How does an antibody grip a helical surface where greasy side chains lie among charged ones? Burying a leucine or tyrosine can pay, but covering a nearby lysine or aspartate costs it water, and something must compensate. That was the problem posed by the cell fate regulator YlbF from Anaerobranca, approached here with an antibody Fv. Every structure and effect on binding below came from a prediction model and is at best a reasonable guess, since nothing was measured.

Target: MNIYDKAYELAKSLKELPEYKEYQRLAEIIKKDSNTLEILLDFRKKNYEIQKMQLAGKTVDPKKIEEGKKLYEIIKLNKYANDFLAMEYRLGKIILDLQRILGESIKMEFPVEDITH

Starting Fv: VH: QVQLQQSGPGLVKPSQTLSLTCGISGDLSHTRYGEWNWLRQSPSRGLEWLGRTYMSSSGKNDYAVSMKSRITINPDTSRNQFSLQLNSVTPEDTAVYYCARNGDLEDISLRDAIGVWGRGTLVTVSS VL: QSVLTQPPSASGTPGQRVTISCSGSSSYFFLMMVNWYQQVPGKPPKLLIYYNNERASGVSDRFSGSKSGTSASLAISGLQSEDEADYYCEATGQYIQKPVFGGGTKLTVL

Computed backbone of the complex, before any changes:
Amino acid sequence: MNIYDKAYELAKSLKELPEYKEYQRLAEIIKKDSNTLEILLDFRKKNYEIQKMQLAGKTVDPKKIEEGKKLYEIIKLNKYANDFLAMEYRLGKIILDLQRILGESIKMEFPVEDITH
Amino acid sequence: QVQLQQSGPGLVKPSQTLSLTCGISGDLSHTRYGEWNWLRQSPSRGLEWLGRTYMSSSGKNDYAVSMKSRITINPDTSRNQFSLQLNSVTPEDTAVYYCARNGDLEDISLRDAIGVWGRGTLVTVSS
Amino acid sequence: QSVLTQPPSASGTPGQRVTISCSGSSSYFFLMMVNWYQQVPGKPPKLLIYYNNERASGVSDRFSGSKSGTSASLAISGLQSEDEADYYCEATGQYIQKPVFGGGTKLTVL
């Protein structure tokens, strides 16, 4: 079995995860409710912007934080949107674990100090 | 299911280095991934997260901001263990120290919660 | 640095419902998720609740969690003498995750 066959077997296993199945189910439900979809997409965009600023060590606009808090409280009242965010987060963490496994197993980096000697 | 066994001295003198080792046993197929933590607990400060390793040779560990200048966590994948070194200890470092793993082997959805705990080791820092 | 504030103690009588609060000082708390741990004296902490409101395997449905943009809560219904323990909340964020623990709440069953 070649490496691409093994990659497809991994993809098959990922598609069988309860988190993936629930994510897909919730995505289809939310897409049919344009109000919920719009609020969810706006919250995700603000969340991403806030986290990007935190990662850069920068101060986040307090207005953006307040808007995010308001959206969170609305989303929290919608079970489908709230559950979708939870599944998306869980899947994201699994993908990060896979990336770490691959990165640690295959060393493509060449030390600069070795080259300069 | 993995089990965690802690070892190391229970008494350390001030200004010296506290060293503990966490051995991993049971289903070792899961040592290649996940988050492996050191924590401590004392009456004055409660439960504190100290840092974690991903059991990776890259050495990309995460440390608590308050501990970053004094702490090193060393993964050893060949021996299925990871260690804690805490430099320049004072009596305020006296605590029960825990090693722990995020998640549960049977439920990867617990990925961000600390699901497996060692029994704890009391380390006293005293003259 | 983020601080999680819990009441130092709580109490109830058998059969009552008790809640334990966990308040975050960080303006980013609404982006975090909360886990809850039970610690019986002489033992390590045990995971009860993860992702704000999900029960860990084997945890009684008498335990429930909830979270708002500024606080989280652990509720114990039908209080029993074996629920007497210390309870800790933990918060962590997406992508840049460094766990922060609350100070703990000692629950007494009267």

Numbering is sequential along each chain. Antibody residues carry the prefix VH or VL, and all others belong to the target. Each mutant was built on and compared with the parent, the best design up to that point.

VH Glu35Met + VL Tyr28Asp ranked far lower than the starting design. VH Glu35, in CDR-H1, had formed a salt bridge with Lys93, while VL Tyr28, in CDR-L1, had rested against Ile50, Gln54, Val60 and Ile65. The mutant could not be placed reliably on the target. Methionine cannot pair with a charge, and aspartate is ill suited to a mostly hydrophobic patch, so either substitution could have been responsible.

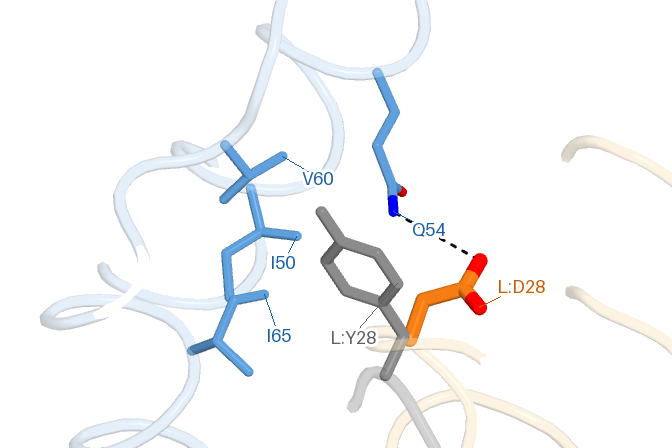
VL Tyr28Asp with Ile50, Gln54, Val60 and Ile65, showing the old side chain in gray, the new one in orange and target residues in blue. These views use one predicted model apiece and draw its polar contacts as dashes; the text counts only contacts that most of the models share.

With VL Gln94Leu + VL Ile96Thr, both in CDR-L3, the modelled interface improved. The glutamine had lain against Tyr89 alone, whereas leucine also reached Gly92, Lys93 and Leu96. VL Ile96 had only grazed Gln54 and Leu55, and threonine made no lasting contact. Broader nonpolar packing by the leucine was the likelier explanation, though it was not tested alone. This mutant became the parent.

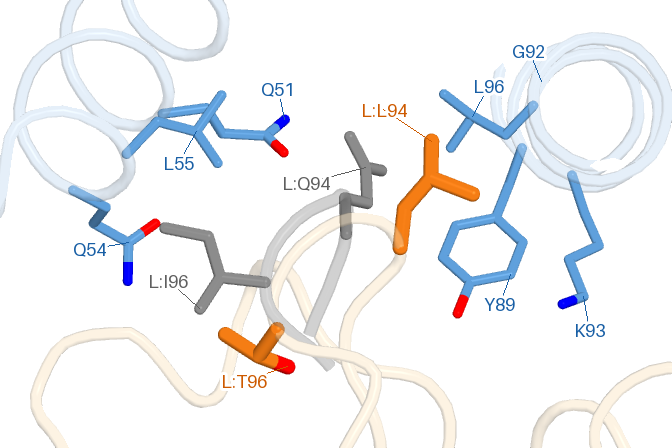
VL Gln94Leu + VL Ile96Thr with Gln51, Gln54, Leu55, Tyr89, Gly92, Lys93 and Leu96.

VL Leu94Ile + VL Tyr95Gln was expected to hurt binding. Isoleucine kept the leucine's neighbors, but replacing VL Tyr95 gave up Leu55 and Leu96, leaving only Gln51. Lys93 also switched its salt bridge from VH Glu35 to VH Asp112. Losing an aromatic ring that spanned hydrophobic side chains seemed the more probable cause.

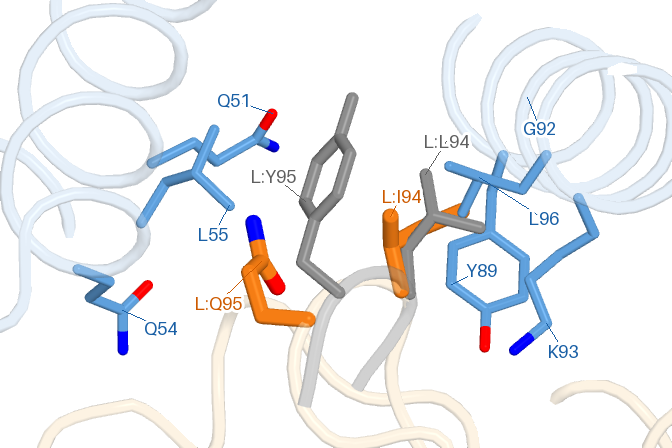
VL Leu94Ile + VL Tyr95Gln with Gln51, Gln54, Leu55, Tyr89, Gly92, Lys93 and Leu96.

VL Glu54Tyr, in CDR-L2, ranked higher. The glutamate had made no consistent contact, but tyrosine hydrogen-bonded to Asp83 and lay against Ala86. Nearby, VL Tyr51 gained a hydrogen bond to the Leu85 backbone. Tyrosine presumably suited this spot because its ring could cover a small nonpolar residue while its hydroxyl satisfied a carboxylate that glutamate would tend to repel. The substitution was carried forward.

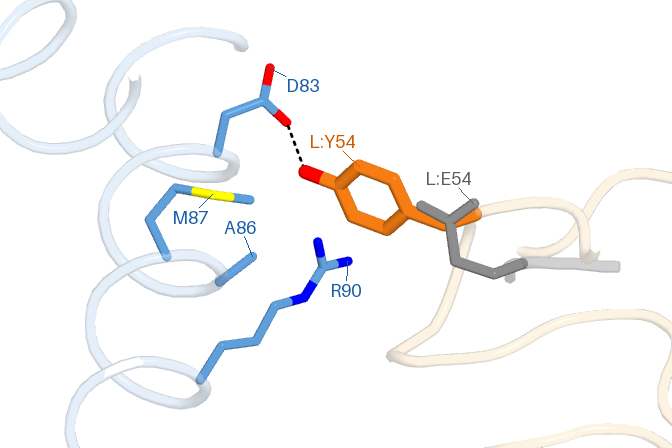
VL Glu54Tyr with Asp83, Ala86, Met87 and Arg90.

VH Tyr54Glu + VL Phe30Asn left the ranking about level. VH Tyr54, in CDR-H2, had leaned on Arg100, and its replacement sat near the like-charged Asp97. VL Phe30, in CDR-L1, had nestled among Phe43, Gly68, Lys69 and Tyr72, while asparagine held on to nothing. Those losses did not explain the tie, but the Fv had adopted a different pose, so the result said little about whether the original pose could spare either ring. The parent was retained.

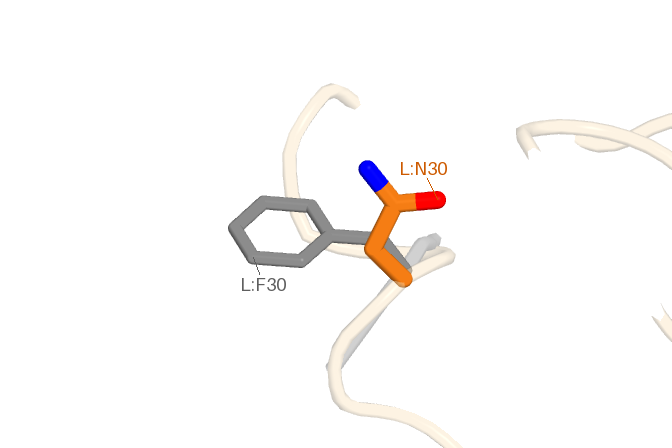
VL Phe30Asn, with the old binder overlaid on the new pose and no target residue near enough to draw.

VH Arg111Lys + VL Tyr51Met was expected to help. In the parent, VH Arg111 in CDR-H3 had paired with Glu19 and touched Ile94. Lysine formed a salt bridge with Asp97 instead, despite the nearby positive charge of Arg100. In CDR-L2, methionine gave up the tyrosine's hydrogen bond to Leu85, kept Ala86 and Tyr89, and added Arg90. The new charge pairing or methionine's flexible fit against the helix may have been responsible, and both substitutions entered the parent.

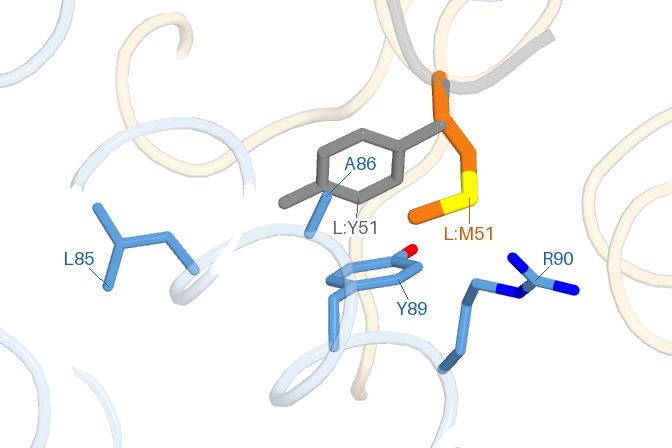
VL Tyr51Met with Leu85, Ala86, Tyr89 and Arg90.

The modelled interface deteriorated sharply with VH Tyr54Glu + VL Asn53Thr. This time the glutamate kept the tyrosine's contact with Arg100 and added a salt bridge to it, but also came close to Glu104. In CDR-L2, VL Asn53 had only brushed Asn82, and threonine had no stable partner. Repulsion from Glu104 may have outweighed the salt bridge, though the contacts did not account for so large a drop.

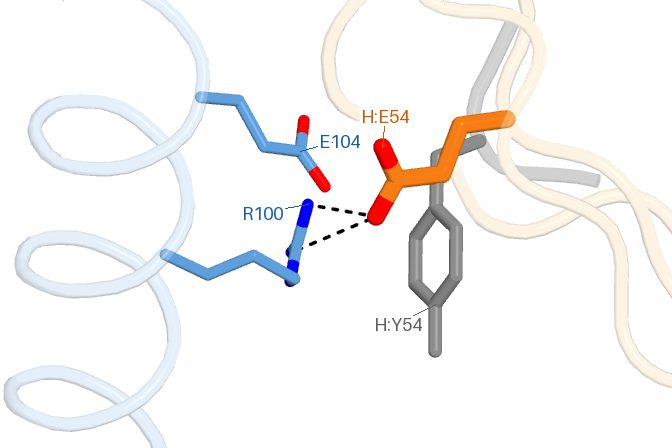
VH Tyr54Glu with Arg100 and Glu104.

VH Tyr54Glu + VL Gln97Ser ranked lower than the parent. Glutamate again paired with Arg100 while approaching Glu104. Serine in CDR-L3 lost the glutamine's hydrogen bond to Lys93, which also lost its salt bridge to VH Glu35, although it gained hydrogen bonds to the CDR-L3 backbone. VH Tyr54Glu was never tested alone, but in each pairing it landed near a target carboxylate, which may be why no gain followed.

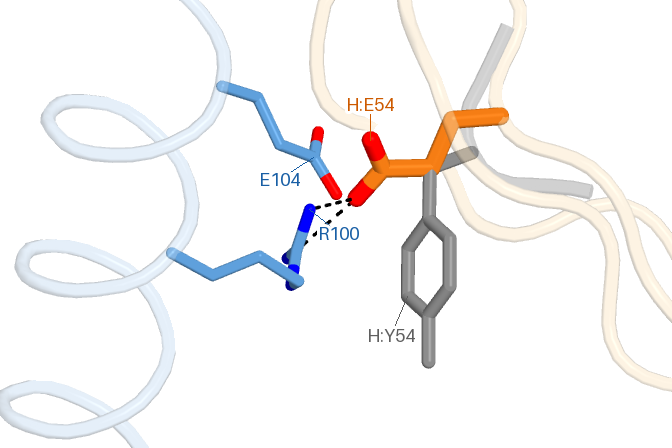
VH Tyr54Glu beside the target's Arg100 and Glu104.

VL Ala56Pro made no appreciable difference to the ranking. Neither residue at this CDR-L2 position engaged the target, and proline's backbone restriction was apparently tolerated. The parent kept its alanine.

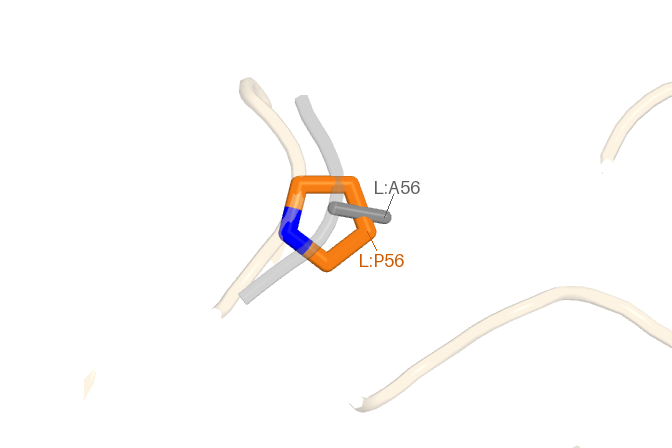
VL Ala56Pro, with no target residue near enough to draw.

For VH Leu110Ser, in CDR-H3, predicted binding was essentially unchanged. Leucine had no regular partner on the target, serine merely skimmed Arg90, and VL Met51 slipped off Tyr89. A large hydrophobic side chain seemed unnecessary here, but the substitution was not adopted.

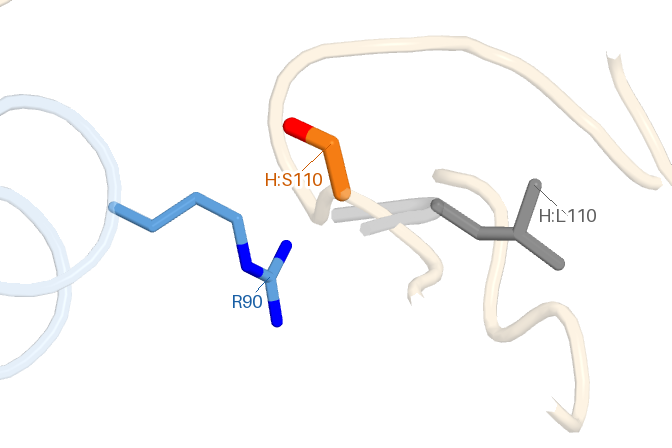
VH Leu110Ser with Arg90.

VH Ile108Asn + VL Leu94Met ranked about even with the parent, which stayed in place. The CDR-H3 position made no persistent contact with either side chain. Methionine covered Tyr89, Gly92, Lys93 and Leu96 as leucine had, suggesting that this patch accepted more than one nonpolar shape. The backbone hydrogen bond from VL Leu94 to Tyr89 disappeared, as did the bonds from VH Glu35 and VL Gln97 to Lys93, without an evident net penalty.

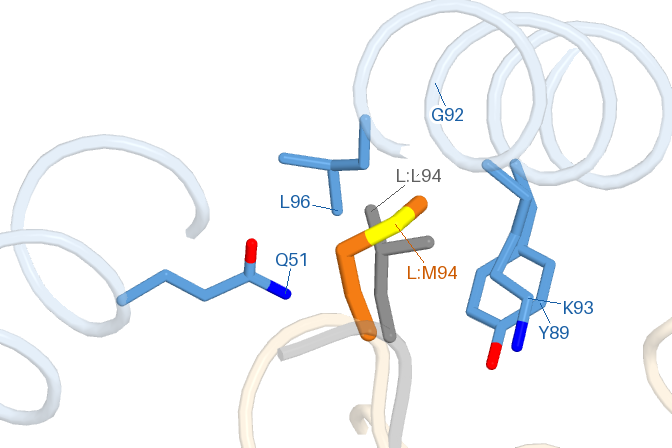
VL Leu94Met with Gln51, Tyr89, Gly92, Lys93 and Leu96.

VH Ser109Tyr + VL Met51Tyr was expected to hurt. Where the CDR-H3 serine had just grazed Glu19 and Arg90, tyrosine reached Leu17 and Ile94. Restoring VL Tyr51 kept Ala86 and Tyr89 but gave up Arg90. CDR-L3 also rearranged its contacts: VL Thr96 gained Gln54 and Leu55, while VL Tyr95 lost Leu55 and hydrogen bonds to Tyr89 and Lys93 broke. The added bulk may have shifted the fit, but neither tyrosine could be singled out.

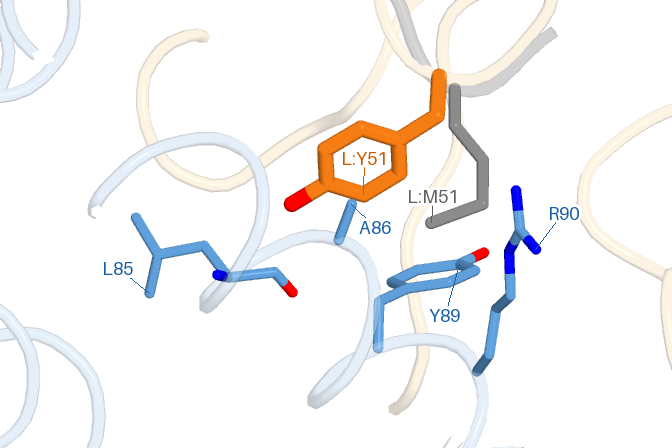
VL Met51Tyr with Leu85, Ala86, Tyr89 and Arg90.

The modelled interface held roughly steady with VL Thr92Val, in CDR-L3. These similarly shaped residues each made only glancing contact with Tyr89, so trading a hydroxyl for a methyl probably mattered little, even though VL Met51 and the VL Leu94 backbone lost their contacts with that tyrosine. Threonine was kept.

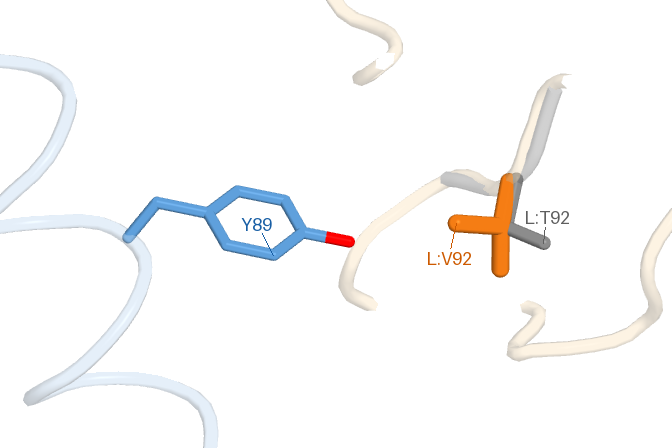
VL Thr92Val with Tyr89.

With VL Tyr54Trp + VL Leu94Gly, the modelled interface deteriorated. Tryptophan lay against Met87, abandoning Ala86 and the hydrogen bond to Asp83. Glycine lost all of the leucine's contacts, and neighboring VL Tyr95 drew away from Gln51 and Leu96. Either the missing hydroxyl or the emptied hydrophobic patch could have explained the decline.

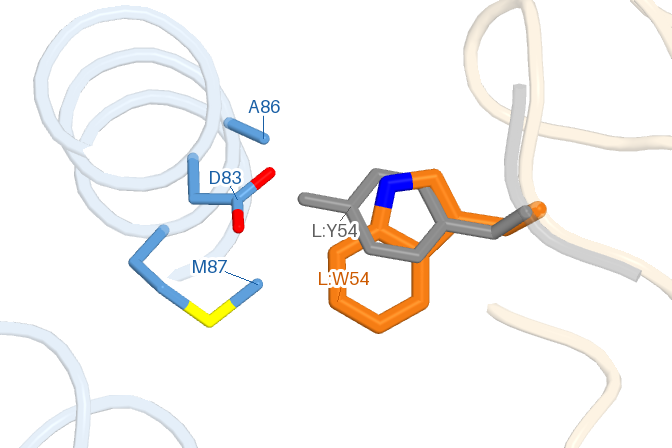
VL Tyr54Trp with Asp83, Ala86 and Met87.

The best design therefore combined VH Arg111Lys + VL Tyr51Met + VL Glu54Tyr + VL Gln94Leu + VL Ile96Thr. It ranked far higher than the starting Fv, and its interface was predicted with confidence.

Final Fv: VH: QVQLQQSGPGLVKPSQTLSLTCGISGDLSHTRYGEWNWLRQSPSRGLEWLGRTYMSSSGKNDYAVSMKSRITINPDTSRNQFSLQLNSVTPEDTAVYYCARNGDLEDISLKDAIGVWGRGTLVTVSS VL: QSVLTQPPSASGTPGQRVTISCSGSSSYFFLMMVNWYQQVPGKPPKLLIYMNNYRASGVSDRFSGSKSGTSASLAISGLQSEDEADYYCEATGLYTQKPVFGGGTKLTVL

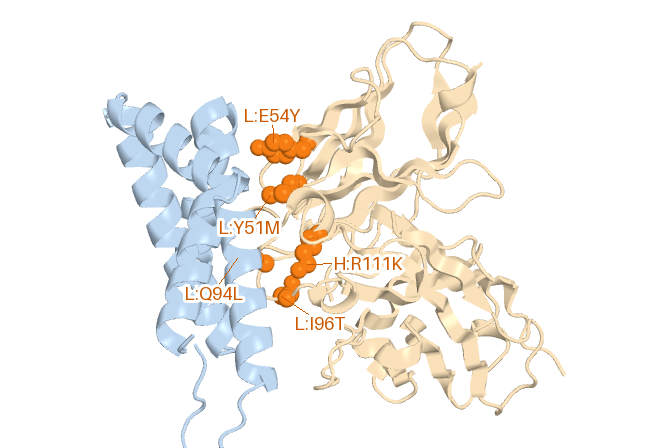
The whole final complex, with the target in pale blue, the Fv in pale orange and side chains that differ from the start as orange spheres.

For this target, the predictions favored broad nonpolar coverage by VL, with polar groups placed to meet nearby charges. The clearest case, isolated by a single substitution, was tyrosine at VL 54, facing Asp83 and Ala86. Paired substitutions pointed to a sizeable nonpolar residue at VL 94, leucine or perhaps methionine, against Tyr89 and Leu96, with VL Tyr95 reaching Leu55 and VL Met51 lying along Ala86, Tyr89 and Arg90. VL Tyr28 and VL Phe30 covered the patches around Ile50 and Phe43, though their individual worth remained unresolved.

On the charged side, the favored arrangement put VH Lys111 against Asp97, VH Glu35 and VL Gln97 against Lys93, VH Tyr54 on Arg100 and VH Ser56 within hydrogen-bonding reach of Glu104. Changes at the peripheral VL 56, VL 92 and VH 110 offered little. The predictions argued for avoiding an acid at VH 54, where Arg100 had acidic neighbors, and for caution about stripping the large side chains from VL 28, VL 94 or VL 95, or adding bulk at VH 109.